The target was a GNAT family N-acetyltransferase from Actinomycetes, possibly a single domain of the full protein.

Target sequence: MTRFSSPRKLQKSDRREGFSSGAPELDDWFVRFAWENQAANNATTYVTYHGERVAGFYSVTMAAVAQDNAPERLAARRPTQIPCILLARLAVDTEFKGNGLGWSLLRDALRRAYQISESIGAAAVLVHCRDEGAKSFYLYHGDFLQSPVEELHLMVPMKALRRYAE

The starting design was a helical minibinder of 88 residues: NEENEEKLEDIILDLEILLTKFSHLRKLVIEKGDKSKLEYVKIFAPKFIKAVEEFNKVAKYFPEEDLKEARELITKIKKNIFELKQQM

Here is the predicted structure of the unmutated complex.
């Protein structure tokens, strides 16, 4: 009956070897590059544990979206480069799939992004889905709009995230 | 007034989000043959019904030219739902 820990920032001492999400590129990045990128402030990674194991993670960073690549509602009356928070990666270890952890990580990421946007300029949260399965996950659990140019790029306006922070 | 304008803007955003969801479902079910995704219709359709109900409450405060975008979104979503339900 073990529960997952509240997501917290990755620490150098977190053991990442053996993490397996079913997406080797995400696993490889998490195991080999996540700490290095955090230490360099290129991306912030949040981890959740089951017992002594990392059960899942997500990473966030700043990004910009060209106005022409954004839905009209998001693009209107904004700069040519729309400031966004990129949810760059989200993964659950295959051992822990089917427990709602992916949704819990997404909810935590969206809540955190909204809180950050109260301190800096960010118009939306951006996701680059790797395939249609990932896109289905985000559309099932989140209130995303689709880029008119890149079918796998999803965006949710910050104002639509207000309820996640309450 | 400003409160009603804000409500209409929020409803249009909700409708755009729903169109994104139903367009994706249509692609997976009809174009890719993945009928396992039909369960999402049951999840999203009540949200669409609620959005239409909220639209009908606020629509009387606006001239038709201001309602065009919302009505077009509603029509597109209804078409997608109709096509999806024929796969059930």
């Amino acid at each position: 009956m073990t529960r997952f820990s509240s997501p917290r920032k990755l620490q150098k001492s977190d053991r990442r070897e053996g993490f397996s999400s079913g997406a080797p590129e995400l696993d490889d990045w998490f195991v080999r590059f996540a700490w290095e990128n955090q230490a360099a402030n290129n991306a912030t990674t949040y981890v959740t544990y089951h017992g002594e194991r990392v059960a899942g993670f997500y990473s966030v960073t700043m990004a910009a979206v060209a106005q022409d690549n954004a839905p009209e509602r998001l693009a209107a009356r904004r700069p040519t480069q729309i400031p966004c928070i990129l949810l760059a990666r989200l993964a659950v270890d295959t051992e822990f799939k089917g427990n709602g952890l992916g949704w819990s990580l997404l909810r935590d990421a969206l809540r955190r992004a909204y809180q950050i946007s109260e301190s800096i300029g960010a118009a939306a949260v951006l996701v680059h889905c790797r395939d249609e399965g990932a896109k289905s996950f985000y559309l099932y659990h989140g209130d995303f709009l689709q880029s008119p140019v890149e079918e796998l790029h999803l965006m949710v306006p910050m104002k639509a995230l207000r309820r996640y922070a309450e | 007034n400003e409160e009603n304008e804000e409500k209409l803007e929020d409803i249009i955003l909700d409708l755009e989000i729903l169109l994104t969801k139903f367009s994706h479902l249509r692609k997976l079910v009809i174009e890719k043959g993945d009928k396992s995704k039909l369960e999402y219709v049951k999840i999203f359709a009540p949200k669409f019904i609620k959005a239409v109900e909220e639209f009908n409450k606020v629509a009387k405060y606006f001239p038709e030219e201001d309602l065009k975008e919302a009505r077009e979104l509603i029509t597109k979503i209804k078409k997608n739902i109709f096509e999806l339900k024929q796969q059930m």

The site comprised the target helix bearing Glu132, Lys135, Ser136, Leu139 and Tyr140, the loop from Gly142 to Gln146, and nearby residues including Arg73, Glu151 and Pro157 to Ala160. All structures were computed, and every outcome reflects a prediction about the interface rather than a measured affinity. Each round mutated the running best, initially the starting design, and was compared with it.

## Round 1: Tyr40Phe

Tyr40, on the binder's second helix, rested against target Tyr140. Replacing it with phenylalanine left predicted binding about the same, and the mutation was not kept. Phe40 made the same contact, suggesting that the hydroxyl contributed little.

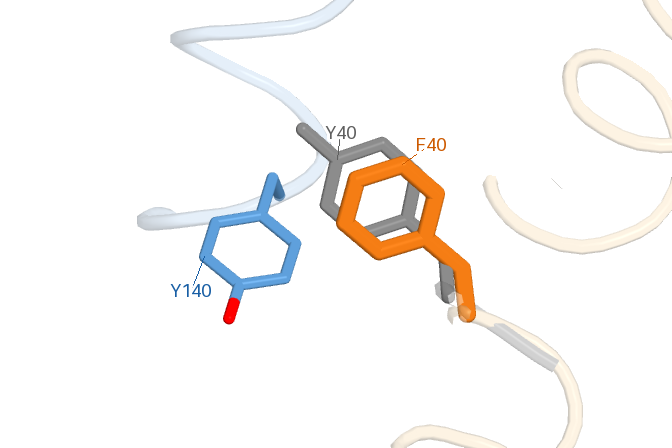
Tyr40Phe beside target Tyr140, with the old side chain in gray, the new one in orange and target residues in blue. Dashes in these pictures mark polar contacts in a single prediction; the text goes by what most predictions agree on, which may be fewer bonds.

## Round 2: Glu16Arg

On the binder's first helix, Glu16 lay against target Arg73 and formed a salt bridge with it. The arginine variant was predicted to bind more weakly and was dropped. Arg16 paired with target Glu72 but brought positive charge close to Arg73, which also lost its contact with binder Leu13. The new pairing apparently could not replace the original one.

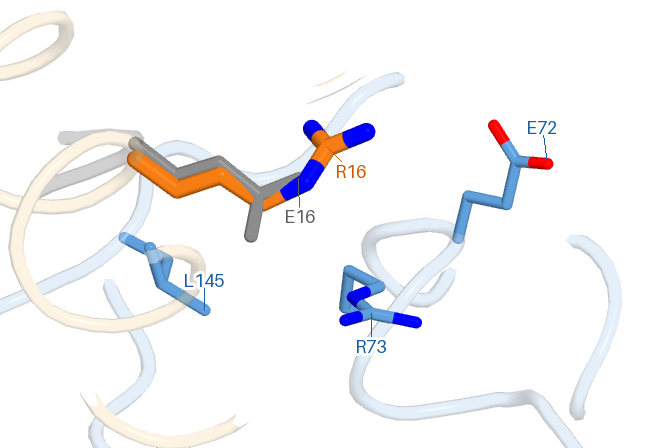
Glu16Arg with target Glu72, Arg73 and Leu145.

## Round 3: Glu16Lys

Lysine was next substituted for the same glutamate, the partner of target Arg73. Weaker binding was predicted, so Glu16 stayed. Lys16 only grazed target Arg73 and Leu145, and the lost salt bridge was again the likely cause.

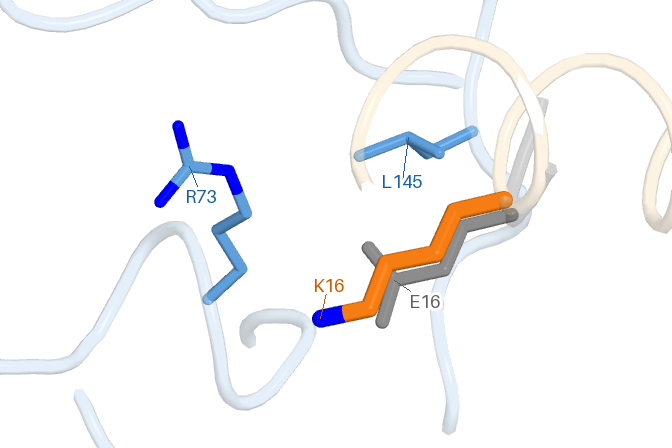
Glu16Lys with target Arg73 and Leu145.

## Round 4: His24Arg

His24, on the first helix, sat against target Lys135, Ser136 and Leu139 and hydrogen-bonded to Ser136. With arginine there, the design was predicted to bind much more weakly and was discarded. Arg24 kept that hydrogen bond, reached target Tyr140, and engaged target Glu132 through a salt bridge and a bond to its backbone. However, it placed positive charge near Lys135. A compact, largely neutral ring probably suited this spot better, despite arginine's added contacts.

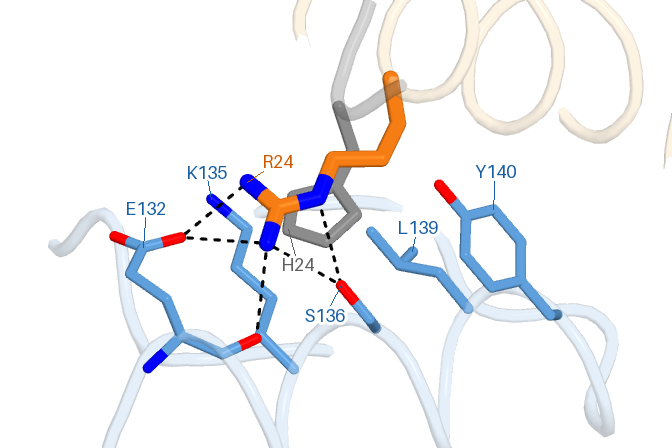
His24Arg with target Glu132, Lys135, Ser136, Leu139 and Tyr140.

## Round 5: Glu9Asp

Glu9, early in the first helix, only brushed target Arg73 and Lys159. The aspartate variant was predicted to bind more tightly and became the running best. Asp9 formed salt bridges with both residues, and its backbone hydrogen-bonded to Arg73, although binder Ile12 and Glu16 no longer lay closely against that arginine. The shorter side chain seemed to position its charge better.

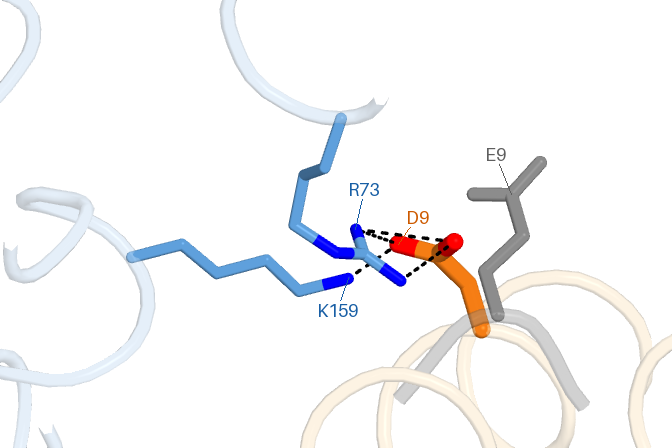
Glu9Asp with target Arg73 and Lys159.

## Round 6: Leu13Tyr/Leu25Ile/Leu28Gln

All three positions lay on the first helix. Leu13 contacted target Arg73, Lys159 and Ala160, Leu25 had no stable target contact, and Leu28 skimmed target Ser136. Together the mutations gave tighter predicted binding, and all were carried forward.

Tyr13 spread across target Arg73, Leu145, Pro157 and Ala160, Gln28 hydrogen-bonded to target Glu132, and Ile25 remained unengaged. Binder Asp9 and Asp10 lost their salt bridges to target Lys159, and binder Thr20 lost contact with Leu145. The broad ring and the new polar bond may have outweighed these losses, but no single mutation could be credited.

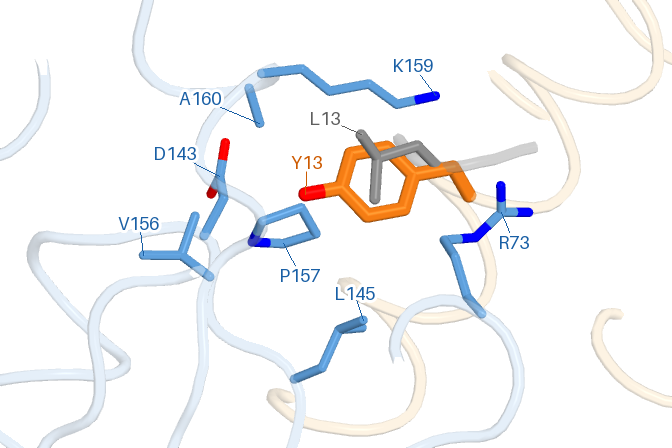
Leu13Tyr with target Arg73, Asp143, Leu145, Val156, Pro157, Lys159 and Ala160.

## Round 7: Ile12Val

Ile12, on the first helix, now made only glancing contact with target Arg73. Valine was predicted to bind about equally well and was not adopted. Its contact was similarly faint, consistent with a peripheral position.

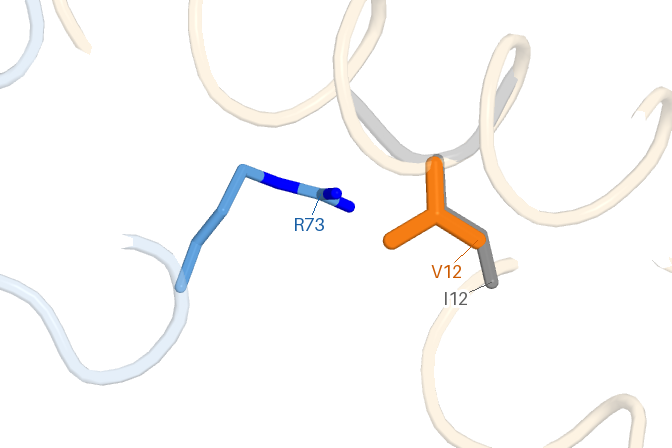
Ile12Val beside target Arg73.

## Round 8: Glu16Asn

Binder Glu16 still held its salt bridge to target Arg73. The neutral asparagine weakened predicted binding and was set aside. Asn16 scarcely reached target Arg73 and Leu145, and new contacts from binder Ile17 and Lys21 to the target loop did not compensate. Alongside rounds 2 and 3, this suggested that avoiding positive charge was not enough and that the salt bridge itself mattered.

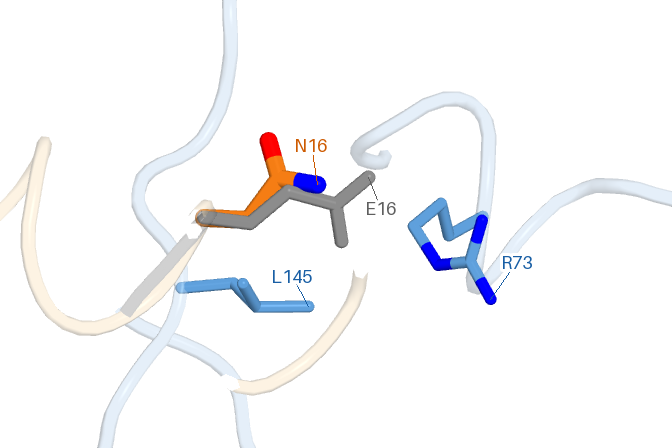
Glu16Asn with target Arg73 and Leu145.

## Round 9: Asp9Ala

Binder Asp9 held target Arg73 through a salt bridge and a backbone hydrogen bond. Shortened to alanine, it gave a design predicted to bind more weakly, so aspartate was retained. The backbone bond survived while the salt bridge disappeared, pointing to a well-placed carboxylate as the useful feature.

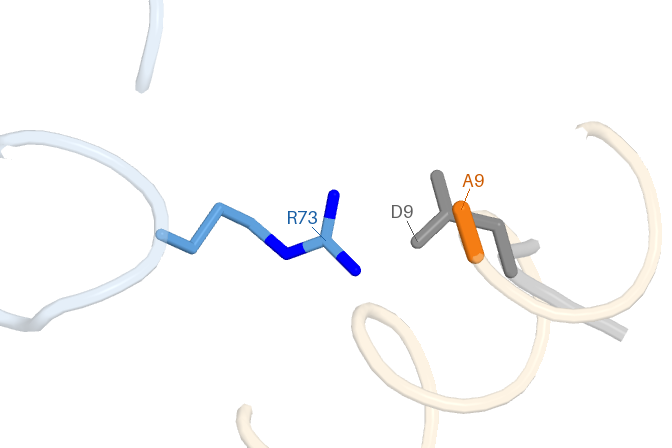
Asp9Ala beside target Arg73.

## Round 10: Lys37His

Lys37, on the second helix, lightly touched target Ser136. Histidine was predicted to tighten binding, and this variant became the running best. His37 both leaned on target Tyr140 and hydrogen-bonded to it. Binder His24 and Ile25 also gained contact with Tyr140, while Ile43 lost it. A polar ring plausibly complemented the tyrosine better than a flexible lysine had.

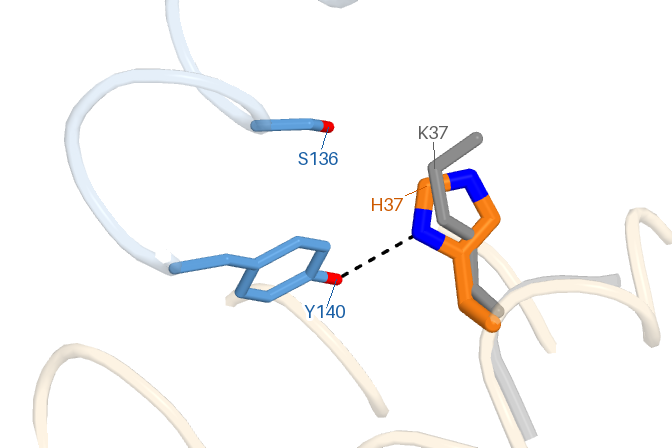
Lys37His with target Ser136 and Tyr140.

## Round 11: His24Thr/His37Lys/Tyr40Met

All three original binder residues touched target Tyr140, with His37 also hydrogen-bonded to it. His24 additionally covered target Lys135, Ser136 and Leu139 and bonded to Ser136. The combination was predicted to bind far more weakly and was not pursued.

Thr24 retained only Lys135 and Leu139, Lys37 merely grazed Ser136, and Met40 stayed against Tyr140. Binder Ile43 replaced Ile25 at Tyr140, and binder Gln28 gained hydrogen bonds to Ser136 and the target's Glu132 backbone. Round 10 implicated the return to Lys37, and losing His24 probably added to the cost, although the shares could not be separated.

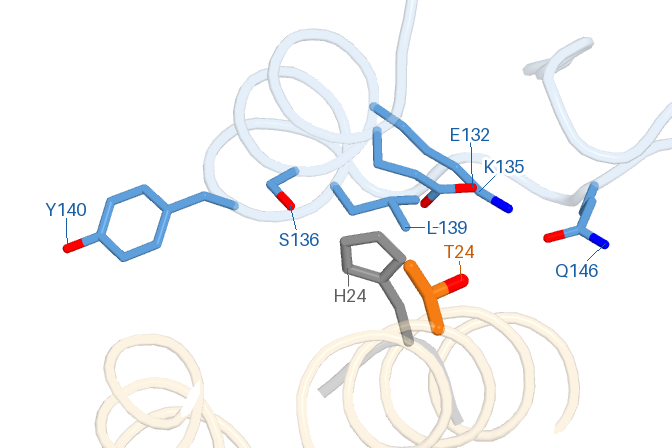
His24Thr with target Glu132, Lys135, Ser136, Leu139, Tyr140 and Gln146.

## Round 12: Tyr13Glu

Binder Tyr13 covered target Arg73, Leu145, Pro157 and Ala160. Predicted binding weakened with glutamate, and the tyrosine was kept. Glu13 exchanged those contacts for a salt bridge with target Lys159. Binder Ile12, Glu16 and Ile17 picked up contacts with Arg73 or Leu145, while Asp9 lost its backbone bond. This largely nonpolar patch appeared to favor coverage over charge.

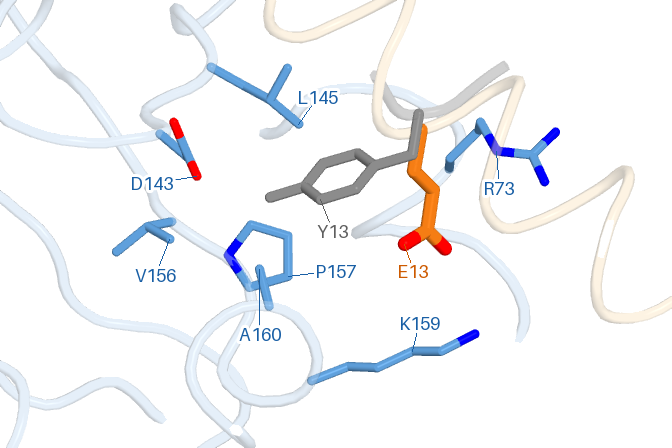
Tyr13Glu with target Arg73, Asp143, Leu145, Val156, Pro157, Lys159 and Ala160.

## Round 13: Ile17Arg

Ile17, on the first helix, rested against target Asp143. The arginine variant was predicted to bind more weakly and went no further. Arg17 kept the contact and formed a salt bridge with Asp143, but binder Lys21 lost its own. Arginine therefore seemed to displace an existing pairing rather than add one.

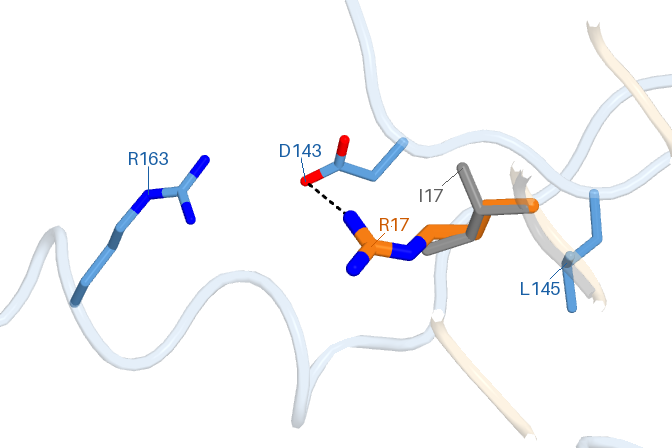
Ile17Arg with target Asp143, Leu145 and Arg163.

## Round 14: Lys21Tyr

Lys21, on the first helix, hydrogen-bonded to the backbone of target Leu139 and Gly142 and formed a salt bridge with target Asp143. Much weaker binding was predicted for tyrosine, leaving the running best unchanged. Tyr21 preserved the hydrogen bonds and lay against Leu139, but could not pair with Asp143. Positive charge probably mattered here, where the end of the target helix met an acidic loop residue.

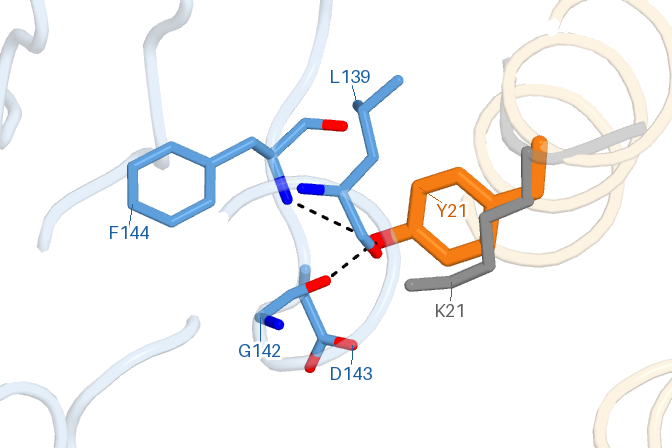
Lys21Tyr with target Leu139, Gly142, Asp143 and Phe144.

## Round 15: Tyr40Ile

Binder Tyr40 remained against target Tyr140. Isoleucine made no clear difference to predicted binding and was not kept. Ile40 maintained the contact, although distant binder Asp9 lost its backbone bond to target Arg73. With round 1, this suggested that nonpolar contact sufficed without an aromatic ring.

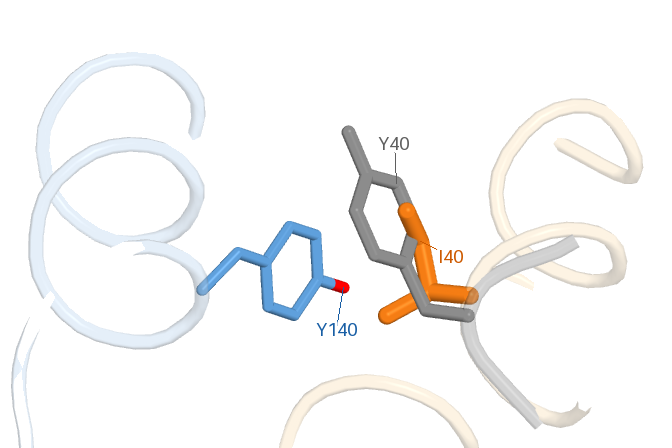
Tyr40Ile beside target Tyr140.

## The final design

The best design overall came from round 10 and carried Glu9Asp/Leu13Tyr/Leu25Ile/Leu28Gln/Lys37His. It was predicted to bind much more tightly than the starting design, with a confidently modelled interface.

Final sequence: NEENEEKLDDIIYDLEILLTKFSHIRKQVIEKGDKSHLEYVKIFAPKFIKAVEEFNKVAKYFPEEDLKEARELITKIKKNIFELKQQM

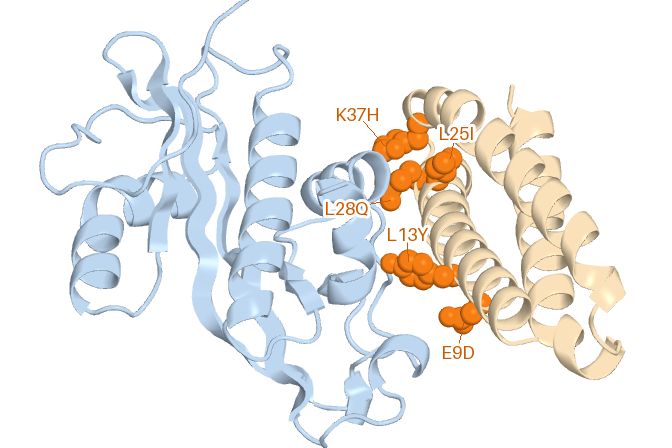
The final complex, with the target in pale blue, the binder in pale orange and side chains that differ from the start as orange spheres.

## What the predictions favored

On the binder's first helix, the predictions favored Asp9 and Glu16 paired with target Arg73, and a broad side chain such as Tyr13 over target Leu145, Pro157 and Ala160. They also favored Lys21 beside target Asp143 and His24 against target Ser136 and Leu139. Binder Lys27 and Gln28 added polar contacts with target Glu132, but neither was tested alone.

On the second helix, target Tyr140 was best served by a hydrogen-bonding ring, His37, with nonpolar support from binder positions 40 and 44. Position 40 accepted tyrosine, phenylalanine or isoleucine, and position 12 accepted isoleucine or valine.

The changes to avoid were removing the acids at binder positions 9 and 16, placing an acid at 13, removing the charge at 21, and introducing arginine at 17 or 24. A new salt bridge was not enough to improve the prediction when it displaced an existing pairing, sacrificed nonpolar contact or brought like charges together.